# Substitutions at the interface of a minibinder with chitooligosaccharide oxidase

The target is the FAD-binding PCMH-type domain of *Gibberella zeae* chitooligosaccharide oxidase: LPFEPAAIAVPTTVAQVSAAVECGAKHGVAISAKSGGHSYTSLGFGGEDGHLMIELDRMYSVKLAKDGTAKIQPGARLGHVATELWNQGKRALAHGTCPGVGLGGHALHGGYGMVARKHGLTLDLMIGATVVLPTGKVVHCSKTENSDLFWGIRGAGANFGVVVELEFQTFAA

The starting design is a 64-residue minibinder: DFEVDDLAIFIGRNGNAAALIPPGARVRVLDVRVVNPDRELVLIENVDVPDPLPVYVRAEDLRR

Co-folded model of the target and the binder:
């Protein structure tokens, strides 16, 4: 095996992600995050076999708001998201899902762009995100708040932090 | 061989895991993941803290 993380943290809360990132920063340990087998961020310094991996698969909350927007954690699979949005208010993300793909991987990875073009661009429907910065600080971003960060996580790279919640416009199913 | 709900002591020889869980901590096994035939990872949580962060460590980092 050419690369192997030294430890794999499995948080269930944003505070735990923040603590893990902060711990990595304090100890000079490179951090990467993944969901559904897809790595979608690296906060690397020193990042070889000594990486701390943050596995987001247990952060899968889906919460539909009355205004039709949804807050979705990156570990949620698209089938789970579809079921929850239907059950909570008969809503959907734009269309078609690829079951088994984590929402974080679907929305933020380069391969995401190919899936998004085929299925109507989930990134265009993303209206905000909550991010744990390399320092461990938790911030919100959108087109109007911390907008450089919002742009960065949507296209240019995963090096800006660990995305722990995504916000989407939904549609009547 | 570890099983879910076993209690153990985290030895802390893995430096990055020691940053998350103090060496000597009492831990509960939450899961065992087989990476390949010669390699197991054990998901543990510190039993002495509230809302513990679960961490996979190598089985060699644990003592019964």
């Amino acid at each position: 095996l050419p690369f192997e993380p030294a430890a794999i943290a499995v948080p269930t809360t944003v505070a735990q992600v923040s603590a893990a990132v902060e711990c990595g920063a304090k100890h000079g340990v490179a951090i990467s995050a993944k969901s559904g087998g897809h790595s979608y961020t690296s906060l690397g310094f020193g990042g070889e076999d000594g990486h701390l991996m943050i596995e987001l698969d247990r952060m899968y909350s889906v919460k539909l708001a009355k205004d039709g927007t949804a807050k979705i954690q990156p570990g949620a699979r698209l089938g789970h998201v579809a079921t929850e949005l239907w059950n909570q208010g008969k809503r959907a993300l734009a269309h078609g899902t690829c079951p088994g793909v984590g929402l974080g991987g679907h929305a933020l990875h380069g391969g995401y762009g190919m899936v998004a073009r085929k299925h109507g661009l989930t990134l265009d429907l993303m209206i905000g995100a909550t991010v744990v910065l390399p320092t461990g600080k938790v911030v919100h971003c959108s087109k109007t708040e911390n907008s450089d960060l919002f742009w960065g996580i949507r296209g240019a790279g995963a090096n800006f932090g660990v995305v722990v919640e995504l916000e989407f416009q939904t549609f009547a199913a | 061989d570890f099983e879910v709900d076993d209690l153990a002591i985290f030895i802390g020889r893995n430096g990055n895991a020691a940053a998350l869980i103090p060496p000597g901590a009492r831990v509960r096994v939450l899961d065992v993941r087989v990476v390949n035939p010669d390699r197991e990872l054990v998901l543990i949580e510190n039993v002495d803290v509230p809302d513990p962060l679960p961490v996979y460590v190598r089985a060699e980092d644990l003592r019964r």

The site centres on the target segment Glu4 to Pro11, which includes a short strand. Binder Pro54 and Tyr56 form backbone hydrogen bonds with it, at target Val10 and Ile8. The binder's first helix lies against target Ala6, Cys23, His27, Val29 and Leu52, while binder arginines form salt bridges with target Glu4 and Glu55.

All structures and outcomes here are computed predictions, and none comes from an assay. Each mutant is made from, and compared with, the current lead, meaning the best design so far.

## Polar contacts around the target strand

The first mutant, p.Asn14Phe with p.Arg33Met, is predicted to be deleterious. Binder Asn14 hydrogen-bonds to the backbone of target Ala6, whereas Phe14 finds no stable partner. Met33 cannot keep the salt bridge to target Glu55 and only grazes target Thr41. Either loss could account for the result.

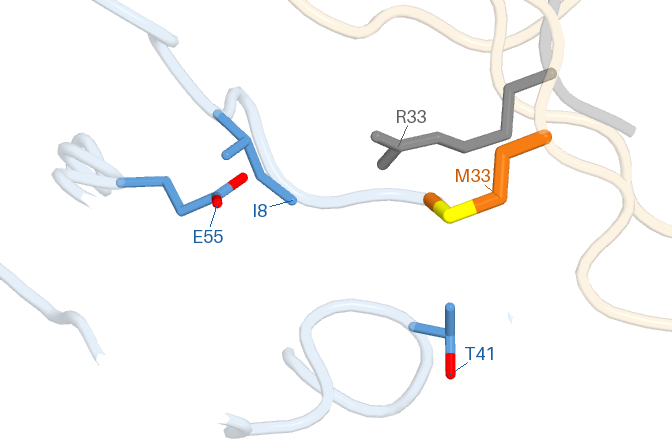
The p.Arg33Met substitution beside target Ile8, Thr41 and Glu55, with the old side chain gray, the new one orange and target residues blue. Only one of the repeated predictions is pictured each time, with dashes for its possible hydrogen bonds; only those that persist from model to model count as bonds in the text.

On its own, p.Asn14Glu is predicted to be neutral. Glu14 also loses target Ala6, but binder Arg13 gains a salt bridge to target Glu4, and binder Ala17 a backbone hydrogen bond to target Pro5. These gains may compensate, suggesting that the Asn14 contact is replaceable.

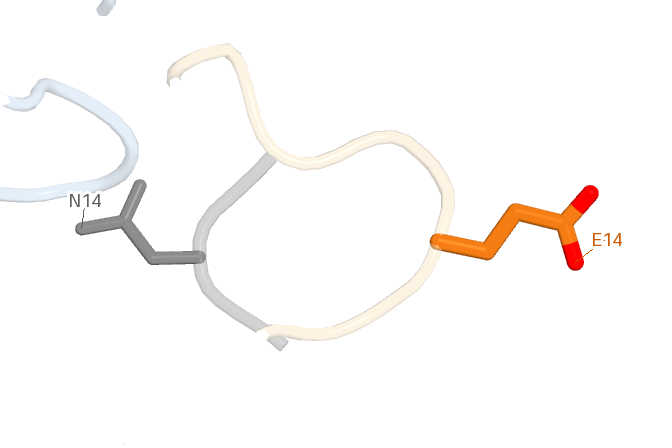
The p.Asn14Glu substitution, with the old binder superposed on the new pose and no target residue near enough to draw.

Combining p.Ile21Met with p.Tyr56Arg leaves the prediction about level. Neither residue at position 21 engages the target steadily. Arg56 keeps the backbone bond to target Ile8 but trades packing against it for contact with target Tyr40 and a salt bridge to target Glu55. Repulsion from nearby target Arg58 may offset that attraction. The starting design remains the current lead.

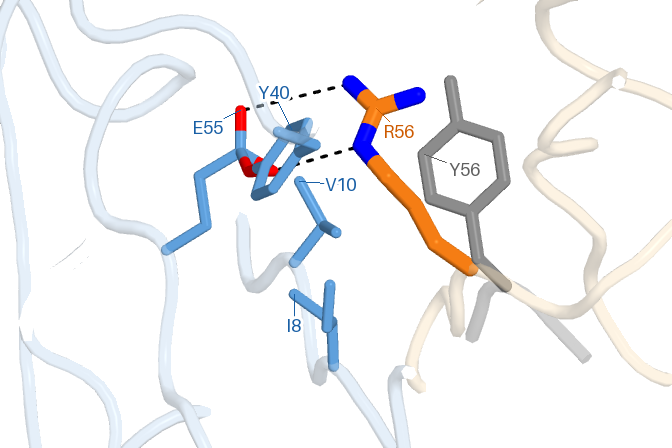
The p.Tyr56Arg substitution with target Ile8, Val10, Tyr40 and Glu55.

## The loop before the fourth strand, and the first helix

The p.Pro54Gln mutant comes out ahead in the prediction and becomes the current lead. Gln54 retains the backbone hydrogen bond to target Val10 without the proline's packing. Binder Leu20 gains target Ala20, but binder Leu43 loses target Val10 and binder Arg58 loses its salt bridge to target Glu4. These contacts do not explain the improvement, although relief from proline's backbone constraint is one possibility.

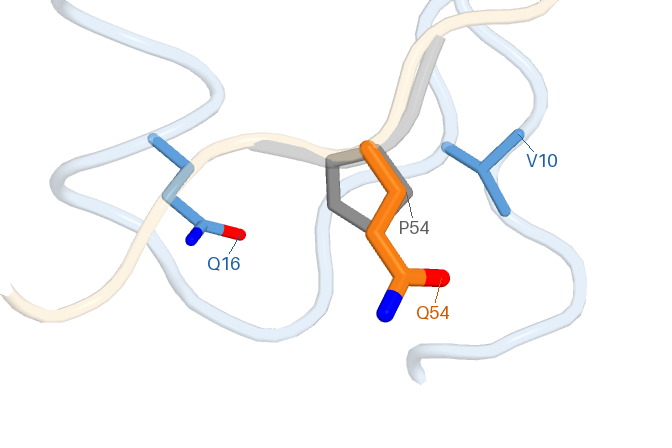
The p.Pro54Gln substitution with target Val10 and Gln16.

At the adjacent position, p.Leu53Gln is inferior by the score. Binder Leu53 nestles among target Ala9, Pro11 and Gln16, whereas glutamine keeps only the last of these contacts. A polar amide probably suits the hydrocarbon surfaces of alanine and proline poorly.

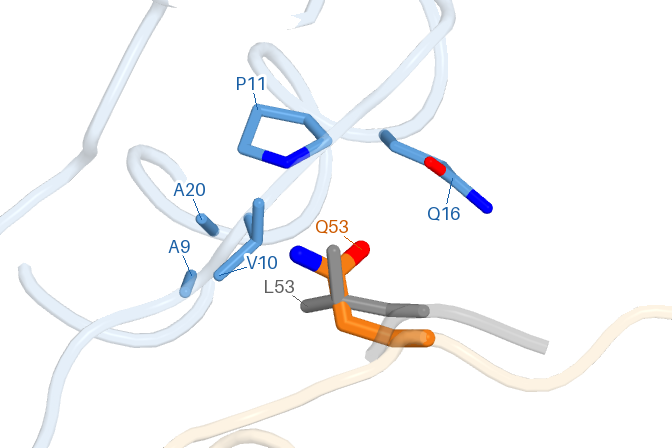
The p.Leu53Gln substitution with target Ala9, Val10, Pro11, Gln16 and Ala20.

The mutant carrying p.Ala19Leu and p.Tyr56Arg is predicted to be neutral and is not retained. In the binder helix, Leu19 reaches target Cys23 as well as His27, which alanine already touches. Binder Arg56 again lies between the opposite charges of target Glu55 and Arg58. The two effects may both be small, or they may cancel.

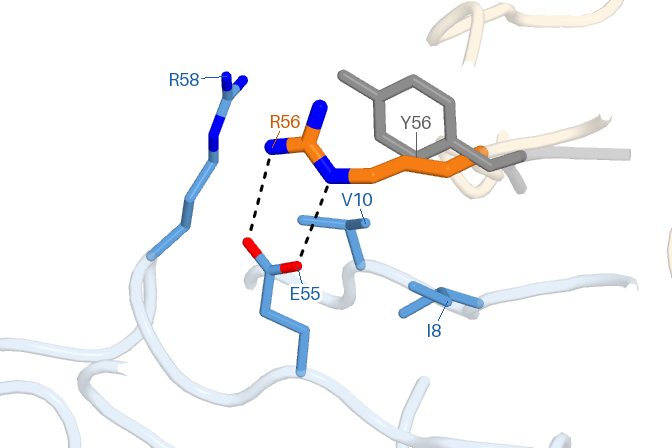
The p.Tyr56Arg substitution with target Ile8, Val10, Glu55 and Arg58.

Pairing p.Ala19Leu with p.Asp61Glu is predicted to be slightly beneficial, and both substitutions enter the current lead. Leu19 again spans target Cys23 and His27, and binder Leu43 regains target Val10. Loop position 61 has no persistent target contact before or after. The larger nonpolar side chain at position 19 is a plausible contributor, but its effect is not isolated.

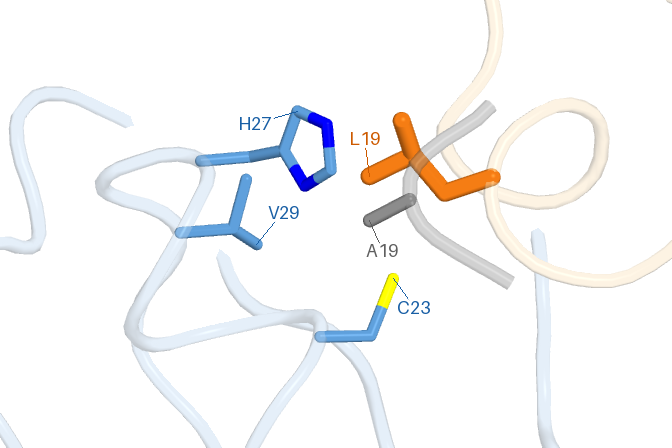
The p.Ala19Leu substitution with target Cys23, His27 and Val29.

## The binder sheet against target Ile8 and Val10

Together, p.Gln54Asp and p.Tyr56Ile come out behind in the prediction. In the current lead, binder Gln54 hydrogen-bonds to target Arg58, and aspartate turns this into a salt bridge. Ile56 preserves the contacts with target Ile8 and Val10 and adds target Phe45. Binder Asn16 loses a hydrogen bond to the backbone of target His51, but otherwise the contacts offer little reason for the decline.

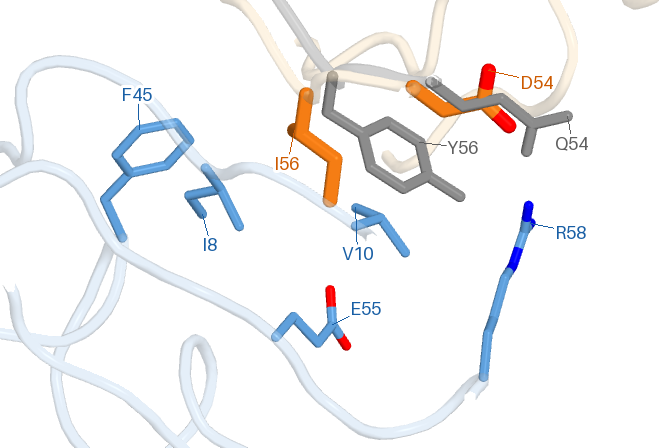
The p.Tyr56Ile and p.Gln54Asp substitutions with target Ile8, Val10, Phe45, Glu55 and Arg58.

The p.Arg39Tyr and p.Val55Ile mutant is about equivalent by the score and is set aside. Tyr39 gives up the salt bridge to target Glu4, instead resting against that residue and hydrogen-bonding to the backbone of target Pro5. Ile55 packs against target Ala7 and Ala9, which valine only brushes. Better packing may balance the lost charge pair.

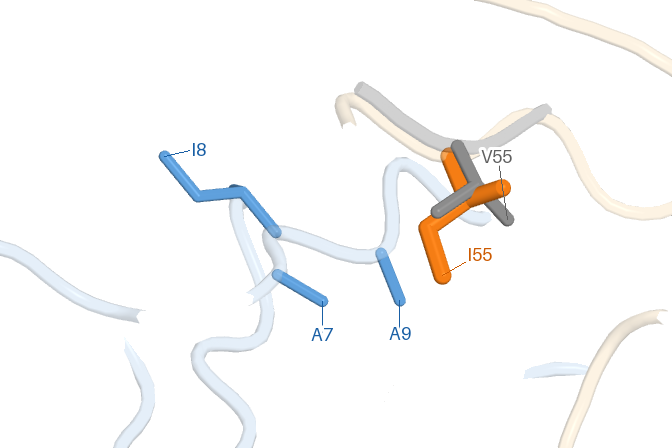
The p.Val55Ile substitution with target Ala7, Ile8 and Ala9.

Introducing p.Leu41Gln with p.Tyr56Ile is predicted to be deleterious. Binder position 41 only skims target Ile8 with either side chain. Ile56 keeps the backbone bond and the packing against target Ile8 and Val10, so neither substituted position shows an obvious defect.

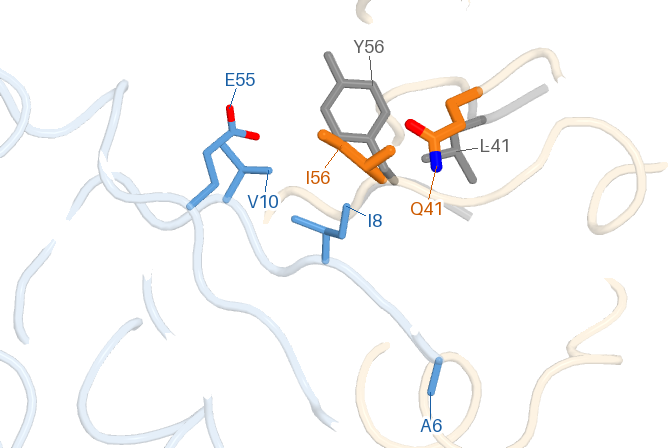
The p.Tyr56Ile and p.Leu41Gln substitutions with target Ala6, Ile8, Val10 and Glu55.

Alone, p.Tyr56Ile is also inferior by the score, so it could explain both double mutants that contain it. Its local contacts persist and extend to target Tyr40, but binder Arg33 loses target Glu55. As in those mutants, binder Asn16 loses its bond to target His51, although the neutral mutant at positions 39 and 55 shares that loss. A flat aromatic ring may simply cover this surface better than a shorter, branched side chain.

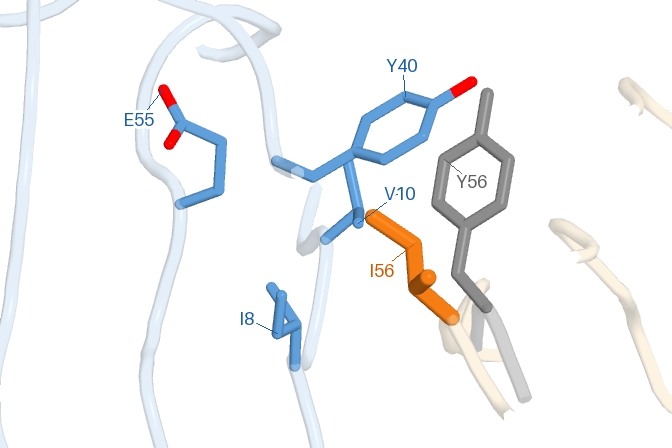
The p.Tyr56Ile substitution with target Ile8, Val10, Tyr40 and Glu55.

## The nonpolar patch beneath the first helix

The mutant with p.Asn16Val and p.Val55Ile is superior by the score and becomes the current lead. Val16 gives up the hydrogen bond to target His51 but adds target Ala6 and Leu52 to the existing contact with target Val29, a nonpolar setting that should suit valine. Ile55 meets target Ala9, and binder Asn14 recovers its bond to target Ala6. Since Ile55 also occurs in a neutral mutant, Val16 is a tempting explanation, but neither is tested alone.

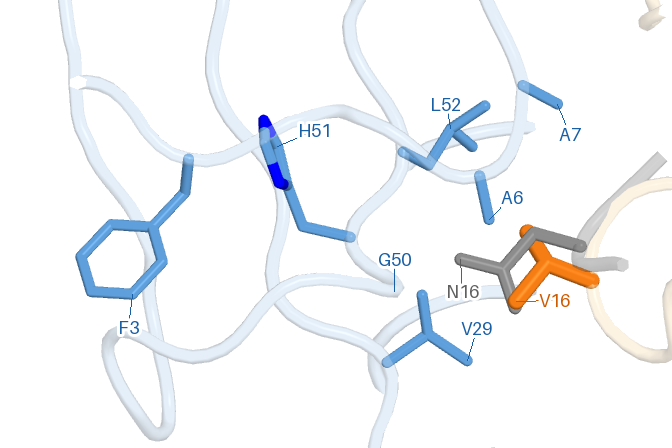
The p.Asn16Val substitution among target residues including Ala6, Val29, His51 and Leu52.

## The charged flanks and the surroundings of target Val10

With p.Arg33Met and p.Tyr56Arg, the design comes out slightly behind in the prediction. The salt bridge to target Glu55 passes from binder position 33 to 56, while Met33 settles against target Tyr40. Arg56 lies close to target Arg58, which also loses its hydrogen bond to binder Gln54. Position 33 may therefore be the better place for this positive charge.

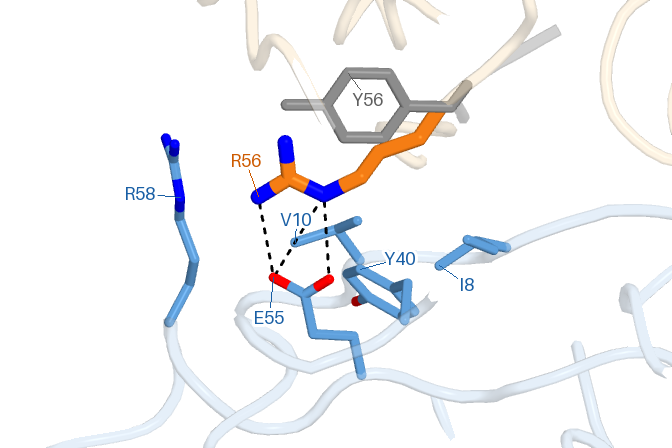
The p.Tyr56Arg substitution with target Ile8, Val10, Tyr40, Glu55 and Arg58.

The combination of p.Arg39Asp and p.Leu53Tyr is predicted to be strongly deleterious. Asp39 replaces the salt bridge to target Glu4 with a like-charge encounter. Tyr53 hydrogen-bonds to the backbone of target Gln16 and Ala20 but abandons target Ala9 and Pro11, as Gln53 does. Repulsion and lost packing probably both contribute, in unknown proportions.

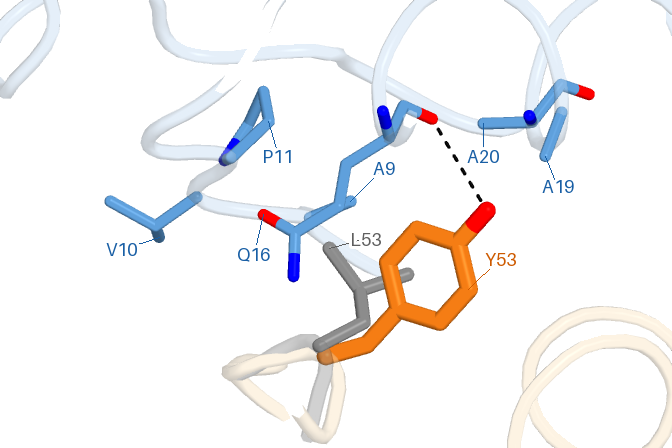
The p.Leu53Tyr substitution with target Ala9, Val10, Pro11, Gln16, Ala19 and Ala20.

The single substitution p.Leu43Trp comes out far behind in the prediction. On the binder's third strand, Trp43 keeps contact with target Val10 and reaches target Arg58, while binder Gln54 loses its bond to that arginine. The bulky indole may crowd this region, but the contacts do not account for so large a decline.

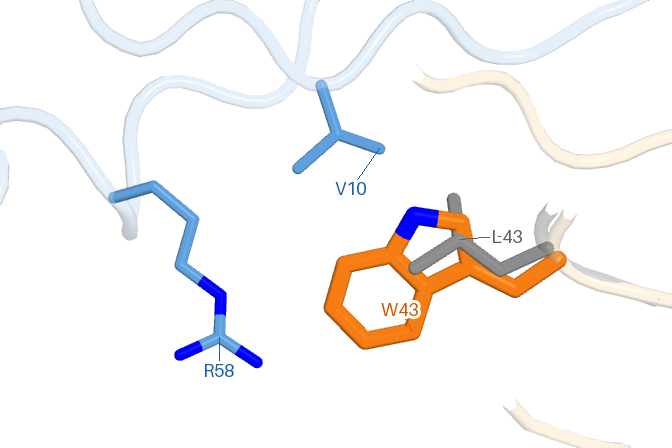
The p.Leu43Trp substitution with target Val10 and Arg58.

The p.Leu41Glu and p.Gln54Trp mutant is predicted to be neutral, so the current lead stands. Glu41 remains marginal to target Ile8. Trp54 keeps the backbone bond to target Val10 and lies against target Arg58 instead of hydrogen-bonding to it, while binder Ile55 loses target Ala9. Bulk appears better tolerated at position 54 than at 43.

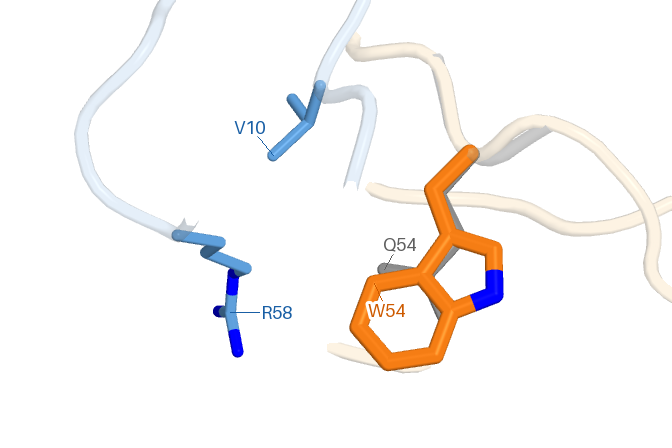
The p.Gln54Trp substitution with target Val10 and Arg58.

## The interface as a whole

The best design carries p.Asn16Val, p.Ala19Leu, p.Pro54Gln, p.Val55Ile and p.Asp61Glu. It is far superior to the starting design by the score, and its interface is predicted with confidence.

Its sequence is: DFEVDDLAIFIGRNGVAALLIPPGARVRVLDVRVVNPDRELVLIENVDVPDPLQIYVRAEELRR

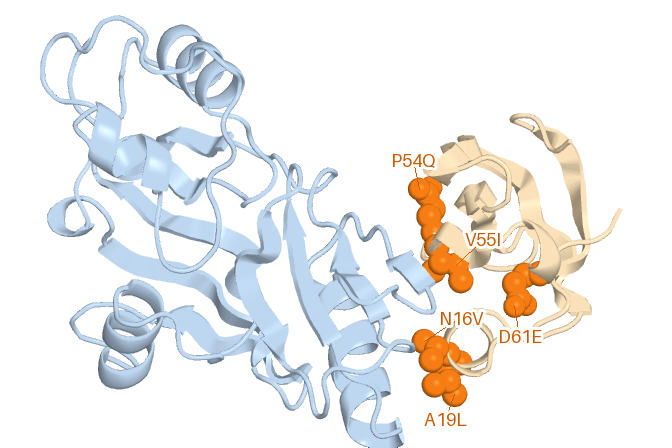
The final complex, with the target pale blue, the binder pale orange and side chains that differ from the start as orange spheres.

The predictions favor a binder whose backbone pairs with target Val10 and Ile8 through positions 54 and 56. Glutamine is preferred to proline at 54, and tyrosine to isoleucine at 56, where arginine brings no evident gain. Around this pairing, the favored design places moderately sized aliphatic side chains: Leu53 against target Ala9 and Pro11, and Leu43 against target Val10. Binder Val16, Leu19 and Ile55 extend the nonpolar contact, although each is supported only in combination. On the flanks, binder Arg33 and Arg39 complement target Glu55 and Glu4.

The predictions argue against glutamine at binder position 53, tryptophan at 43 and isoleucine at 56. With less certainty, because the substitutions come in pairs, they also disfavor tyrosine at 53, a negative charge at 39 and removal of Arg33.